The target was Dromaiocalcin-1.

Target sequence: LRPALQGVRASPCPKGWLDFRGNCYGYFRHELPWRKAQAWCRALRDGCHLASIHSAEEHRAIARFVSQCQRGEEEENVWIGLRQLVKLWAWSDGSKMRYSAWDDDEFTKGNYCAALEDSSGFLSWEDDSCGERNAFICKYAA

Starting minibinder sequence: MTREEKYAMLKARFMEAAKEKGVATEAEASKLFDEVFDVFFADPNDPNNEKDLVAFQDFYLPFKQ

Predicted complex (target, then binder):
Amino acid sequence: LRPALQGVRASPCPKGWLDFRGNCYGYFRHELPWRKAQAWCRALRDGCHLASIHSAEEHRAIARFVSQCQRGEEEENVWIGLRQLVKLWAWSDGSKMRYSAWDDDEFTKGNYCAALEDSSGFLSWEDDSCGERNAFICKYAA
Amino acid sequence: MTREEKYAMLKARFMEAAKEKGVATEAEASKLFDEVFDVFFADPNDPNNEKDLVAFQDFYLPFKQ
């Protein structure tokens, strides 16, 4: 496909962002705690949040994209939009949780958030303290 | 930079960008900015404030590569 600038309405995503099945995803290396990363995404544009992930296909596209963005850089986990509320995990964009890719079967109780695990090539999720500083990925519907 | 200086600089840029995009009223954009700014810079003594300022400055420039 030609550069996004030559696309019609099918590719409205900014340069360097992933365009996958009607959504735009942006990777940001700024190491921020989860709540600040979420606020960053919200302020970037209307409808933007830390990314939710709803299928294996979406997950693999995001993992490949993040890996390309981090190439030649120090490896670090990447916040996604999943946060533990009381005893339940929920996407910050309000979407229903149907897909999951947790690395282990034990959850730490407390104020925990989910990140794509760099050691898995971003193909599994790890729970981290929400105060941990990670890179992050924002998502909005194109 | 003081917290007040950060606020003034960042808000001006944010409100201009929001106006260009036309996606929210001035009141809605101002409220959103105030909420986000407070999340980032609530504690004027946070040692991460200058690092976080760098991060905050980048996002209101429309999708810099």
């Amino acid at each position: 496909l030609r550069p996004a600038l030559q696309g019609v309405r099918a590719s409205p995503c900014p340069k360097g962002w992933l365009d996958f099945r009607g959504n735009c995803y942006g990777y940001f290396r700024h190491e921020l705690p989860w709540r600040k990363a979420q606020a960053w995404c919200r302020a970037l544009r209307d409808g933007c949040h830390l990314a939710s992930i709803h299928s294996a296909e979406e997950h693999r596209a995001i993992a490949r994209f993040v890996s390309q963005c981090q190439r030649g850089e120090e490896e670090e986990n990447v916040w996604i939009g999943l946060r533990q509320l009381v005893k339940l995990w929920a996407w910050s964009d309000g979407s229903k949780m149907r897909y999951s890719a947790w690395d282990d079967d034990e959850f730490t109780k407390g104020n925990y958030c989910a990140a794509l695990e760099d050691s898995s090539g971003f193909l599994s999720w790890e729970d981290d303290s929400c105060g941990e500083r990670n890179a992050f990925i924002c998502k909005y519907a194109a | 930079m003081t917290r007040e200086e950060k606020y003034a600089m960042l808000k001006a840029r944010f409100m201009e960008a929001a106006k260009e995009k036309g996606v929210a009223t001035e009141a809605e954009a101002s409220k959103l900015f105030d909420e986000v700014f407070d999340v980032f810079f609530a504690d004027p003594n946070d040692p991460n404030n200058e690092k976080d300022l760098v991060a905050f400055q980048d996002f209101y420039l429309p999708f810099k590569q």

All structures and binding effects were model predictions, so experiments might show something different.

Step 1 changed F to Y at position 14, in the binder's first helix. For this variant, the predicted affinity held steady. Either ring only grazed target A43, and the hydroxyl found no partner on the target. Binder L32 also came to rest against A43, but the starting design remained the running best.

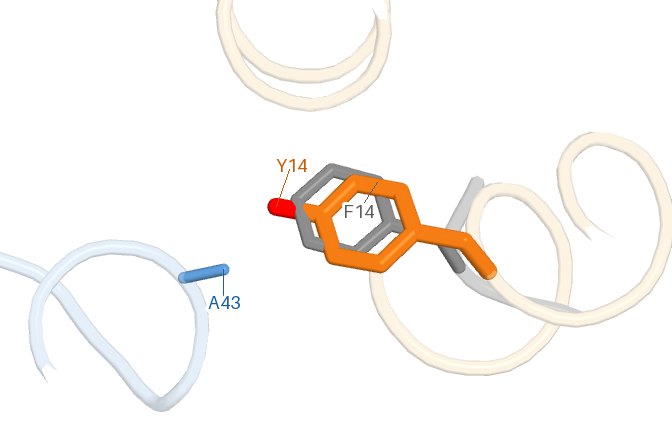
F to Y at position 14 beside target A43, with the old side chain gray, the new one orange and the target residue blue. The close-ups each come from a single predicted structure, whose polar contacts are dashed; the description keeps to bonds found in a majority of the models.

Step 2 paired E to R at position 20 with V to M at position 36. Against the running best, the pair was predicted to make a far better binder, and both were kept. Position 20 had no lasting target contact either way. In helix 2, V36 had lain against target A39, whereas M36 reached target W40 and A43. The salt bridge from binder E35 to target R42 was lost. The longer, flexible side chain plausibly covered this nonpolar patch better, though neither mutation was tested alone.

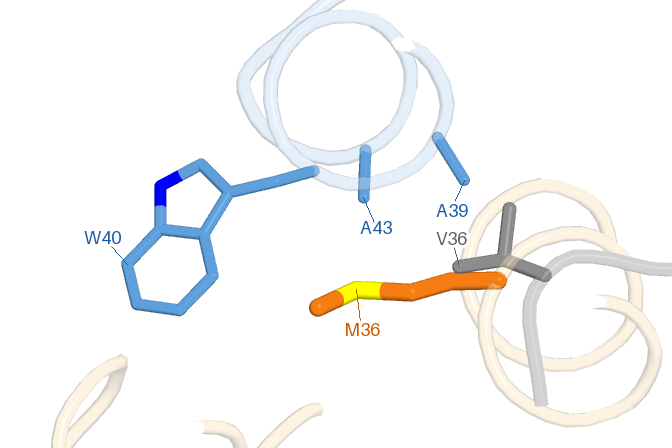
V to M at position 36, with target A39, W40 and A43.

In step 3, D to A at position 38 likely lost on predicted binding against the running best and was dropped. Neither residue at this helix 2 position held a target contact, and binder E35 regained its salt bridge to target R42. The contacts did not explain the loss.

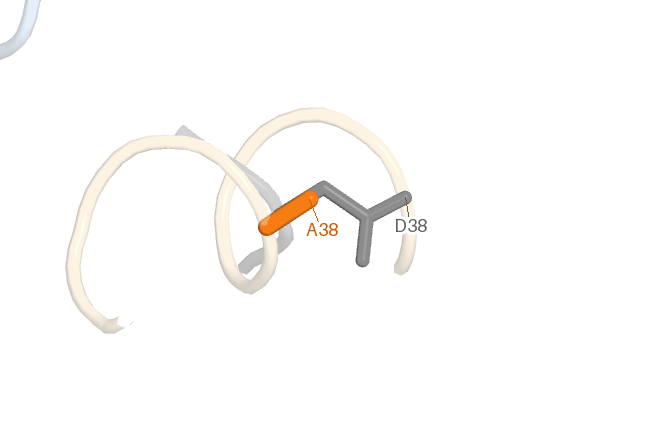
D to A at position 38, with no target residue near enough to draw.

In step 4, E to R at position 16 and D to A at position 38 yielded a much looser binder in the model and were discarded. Neither position engaged the target before or after. Binder V39 left target R35, while binder K51 and F63 settled against target R133 and W17, respectively. These shifts gave no clear reason for so large a loss.

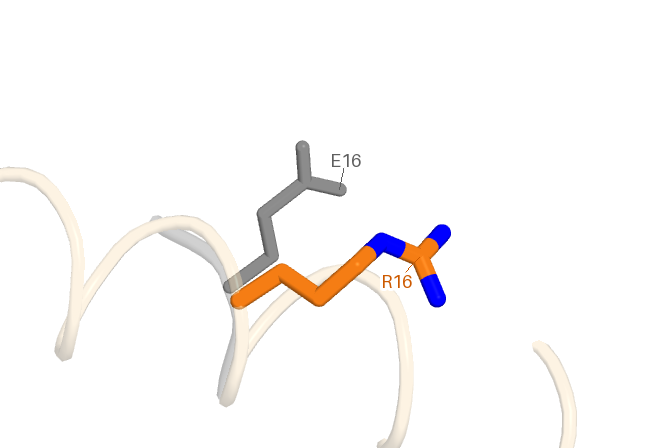
E to R at position 16, with the old binder laid onto the new pose and no target residue near enough to draw.

Step 5 changed K to A at position 21, in helix 1. With it in place, the target was predicted to be engaged better than by the running best, and A21 was kept. In the starting design K21 had hydrogen-bonded to the backbone of target L44, but by now it had no stable contact, and alanine made none. Trimming an idle, flexible charge may have helped, though the contacts showed no cause.

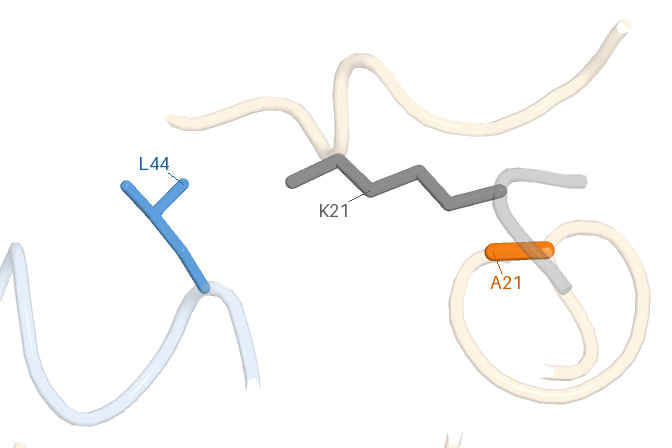
K to A at position 21, near target L44.

Step 6 combined F to D at position 40, K to D at position 51, D to I at position 52 and L to I at position 61. For this variant, the computed affinity declined steeply, and the set was dropped. The binder could no longer be placed reliably, so only the old contacts were informative. F40 had covered target L32 and K36, D52 had formed salt bridges with target K36 and R133, K51 had sat near that same arginine, and L61 had touched target L44. Removing both the ring and the acid around K36 was a plausible cause.

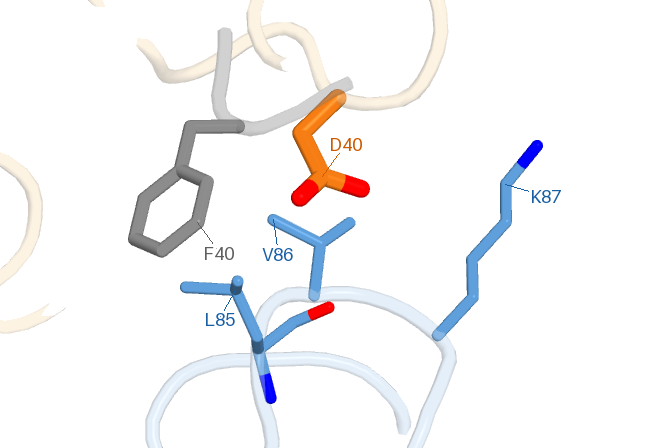
F to D at position 40, with the old binder laid onto the new pose and target L85, V86 and K87 drawn.

Step 7 made L to D at position 32, E to Y at position 35, M to Y at position 36 and A to F at position 55. Against the running best, these were predicted to leave a far poorer binder, and none was kept. Again no trustworthy pose emerged. Binder L32 had leaned on target R45, E35 had paired with target R42, and M36 had spanned target A39, W40 and A43. A55 had just brushed target H30, L32 and W40, so a ring there may have lacked room, but no single mutation could be blamed.

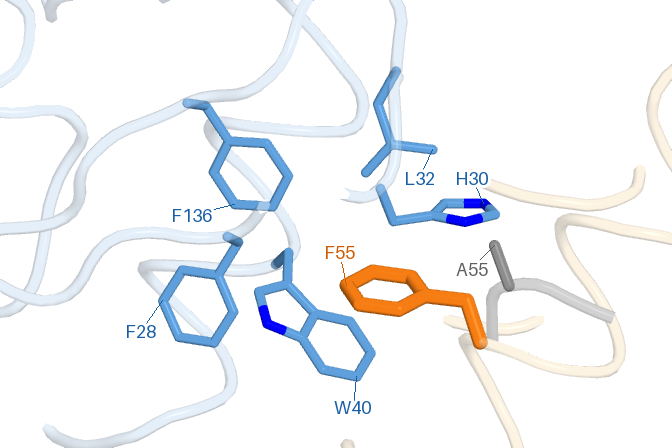
A to F at position 55, with target F28, H30, L32, W40 and F136.

Step 8 combined D to A at position 38, K to R at position 51, V to T at position 54 and Q to L at position 57. Against the running best, the set likely won on predicted binding, and all were carried forward. Positions 38, 54 and 57 had no persistent target contact, and R51, like the lysine, put a positive charge near target R133.

The pose shifted, however. Binder N49 gained a hydrogen bond to target K36, and binder D52 gained one to target H30 while nestling against target L32. Binder M36 left target W40, and V39 left target R35 and K36. The new seating of helix 3 may have supplied the gain. A38 had been unfavorable alone, so it was not necessarily helpful here.

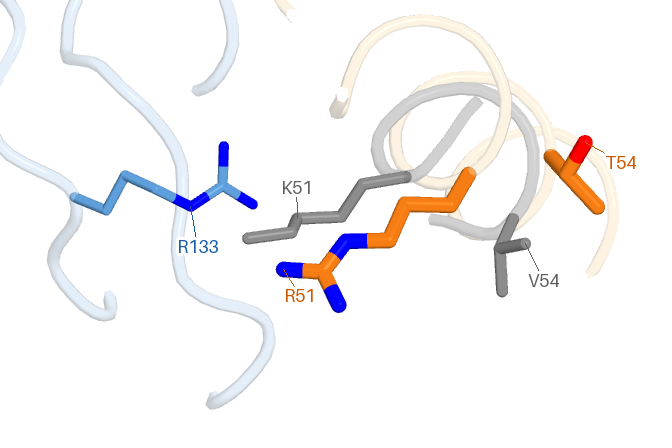
K to R at position 51 and V to T at position 54, with target R133.

In step 9, F to E at position 59 and Y to R at position 60 yielded a much looser modelled binder and were discarded. F59 had nested among target F28, W40 and L44. E59 still touched F28 and W40 and hydrogen-bonded to target H30, but it lost L44, and binder D52 and A55 lost their contacts with H30. Y60 had skimmed target A43, while R60 held nothing. Placing a carboxylate in a hydrophobic patch probably cost more than its hydrogen bond repaid, although its effect was not isolated.

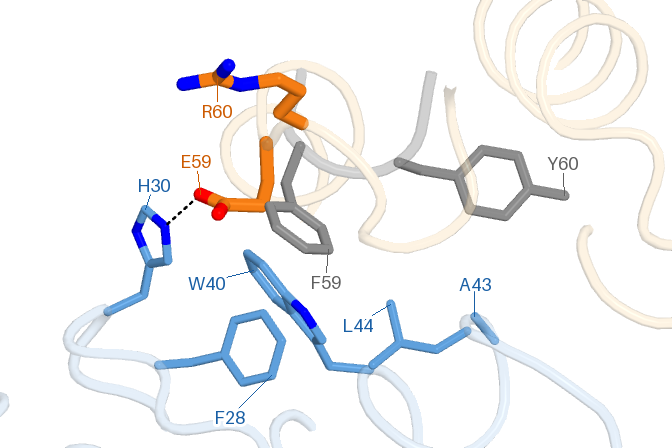
F to E at position 59 and Y to R at position 60, with target F28, H30, W40, A43 and L44.

Step 10 made A to K at position 21, M to E at position 36, P to R at position 62 and K to L at position 64. With these in place, predicted engagement was far worse than for the running best, which stood. E36 exchanged methionine's packing against target A39 and A43 for a salt bridge to target R42, and L64 lacked lysine's hydrogen bond to the backbone of target L44. Positions 21 and 62 stayed uninvolved, though the former undid step 5. The salt bridge may have been a poor substitute for nonpolar contact.

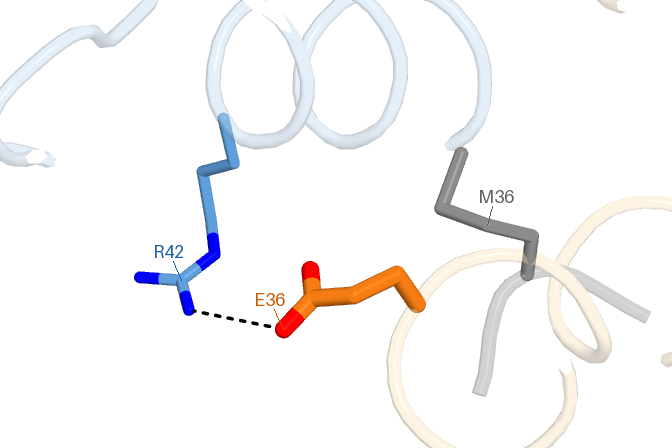
M to E at position 36 beside target R42, with the old binder laid onto the new pose.

Step 11 combined A to E at position 27, A to E at position 38, D to E at position 52 and F to Y at position 59. For this variant, the expected affinity declined, and it was set aside. Positions 27 and 38 remained out of steady contact. E52 kept the salt bridges to target K36 and R133 but lost the hydrogen bond to target H30, suggesting that the longer acid fitted less well. Y59 preserved the ring's packing and added a hydrogen bond to target W17, but its own effect could not be separated.

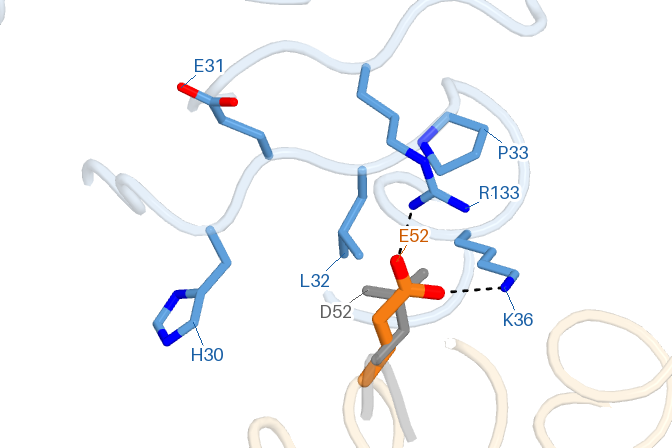
D to E at position 52, with target residues including H30, L32, K36 and R133.

Step 12 made N to W at position 48, D to E at position 52, F to V at position 56 and Y to M at position 60, all in helix 3. Against the running best, they were predicted to leave a much poorer binder and were dropped. W48 only grazed target R133, against which asparagine had packed, and E52 again lost target H30. V56 kept target W40 but no longer reached target A43, while M60 brushed A43 and neighboring L44. Thinner packing at positions 48 and 56 may have contributed.

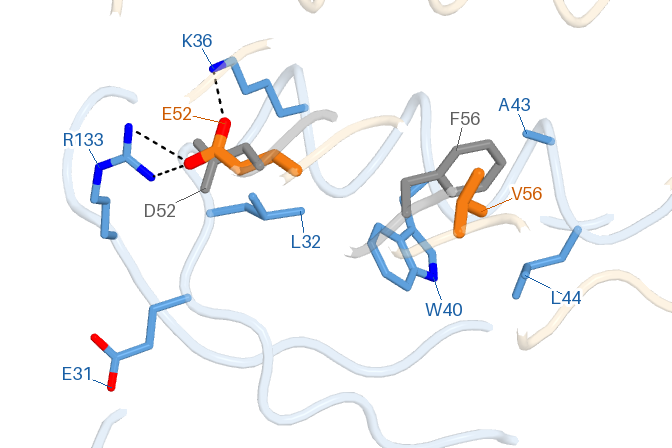
D to E at position 52 and F to V at position 56, with target residues including K36, W40, A43 and R133.

In step 13, F to M at position 63 likely tied with the running best on predicted binding, so F63 stayed. The ring had covered target P14, W17 and L44, whereas methionine touched only L44. Binder D52 and A55 also let go of target H30. The tie suggested that position 63 tolerated another hydrophobic residue, and that losing the H30 hydrogen bond did not by itself explain the earlier declines.

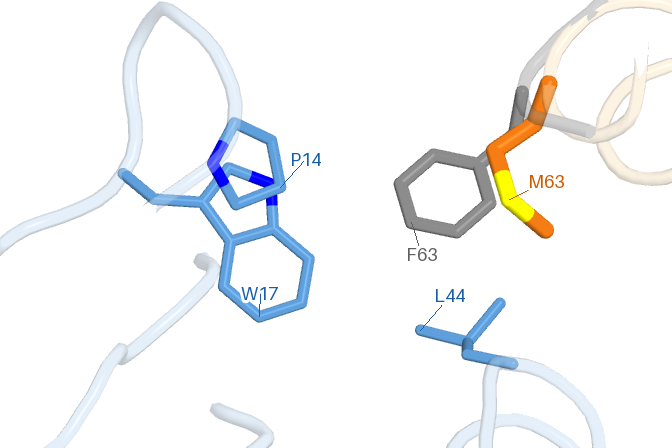
F to M at position 63, with target P14, W17 and L44.

In step 14, N to D at position 49 and Y to M at position 60 yielded a looser predicted binder and were not kept. D49 turned a hydrogen bond with target K36 into a salt bridge, and M60 rested on target A43 and L44, where tyrosine had only skimmed A43. These apparently richer contacts did not account for the decline.

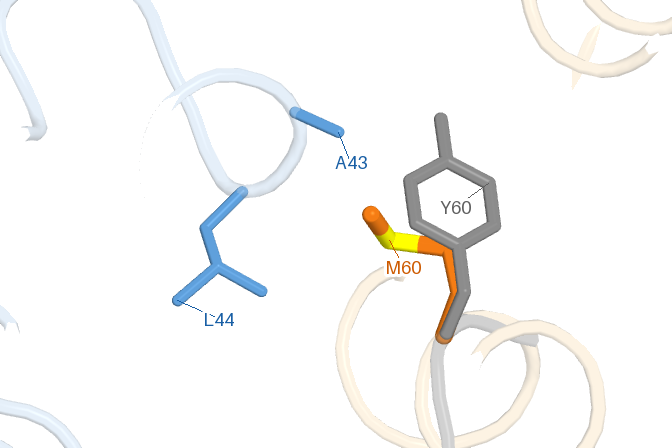
Y to M at position 60, with target A43 and L44.

Step 15 changed F to Y at position 56. With it in place, the target was predicted to be engaged far worse than by the running best, and F56 stayed. Y56 retained target W40 and A43, added target L44 and hydrogen-bonded to the A43 backbone. However, binder M36, A55 and F59 lost their packing against target A39, W40 and F28, respectively. Making room for the hydroxyl seemed to disturb the surrounding hydrophobic fit.

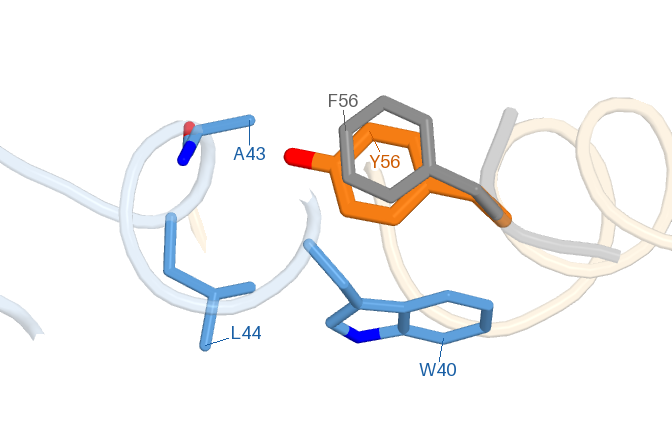
F to Y at position 56, with target W40, A43 and L44.

The overall best was the design from step 8, predicted to bind far better than the start. It carried R20, A21, M36, A38, R51, T54 and L57.

Final sequence: MTREEKYAMLKARFMEAAKRAGVATEAEASKLFDEMFAVFFADPNDPNNERDLTAFLDFYLPFKQ

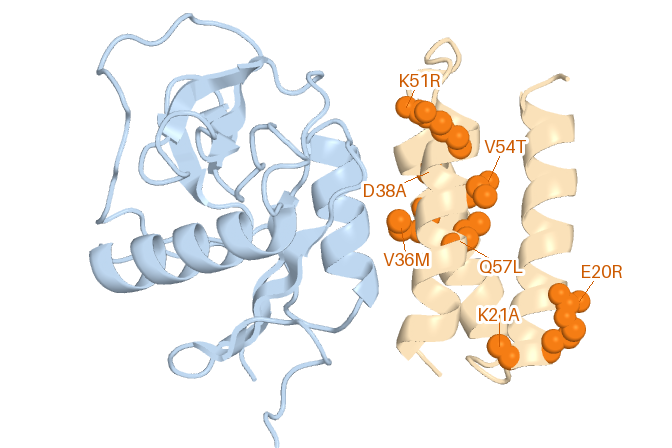
The whole final complex, with the target pale blue, the binder pale orange and side chains that differ from the start as orange spheres.

The predictions favored a binder that laid nonpolar side chains along the target helix bearing A39, W40, A43 and L44. On the binder, this meant methionine at position 36 and phenylalanine at 56 and 59, flanked by V39, F40 and a small A55, with either phenylalanine or methionine at 63. Beside that patch, they favored an aspartate at 52 bridging target K36 and R133, supported by binder D46, N48 and N49. Alanine was preferred to lysine at binder position 21.

The clearest thing to avoid was tyrosine at binder position 56. Acids at 36, 40 or 59, bulky rings at 48 or 55, valine at 56 and replacements of D52 or Y60 also fared poorly, though only ever in combinations. An added hydrogen bond or salt bridge did not improve predicted binding in the variants that gained it by making position 36, 56 or 59 more polar.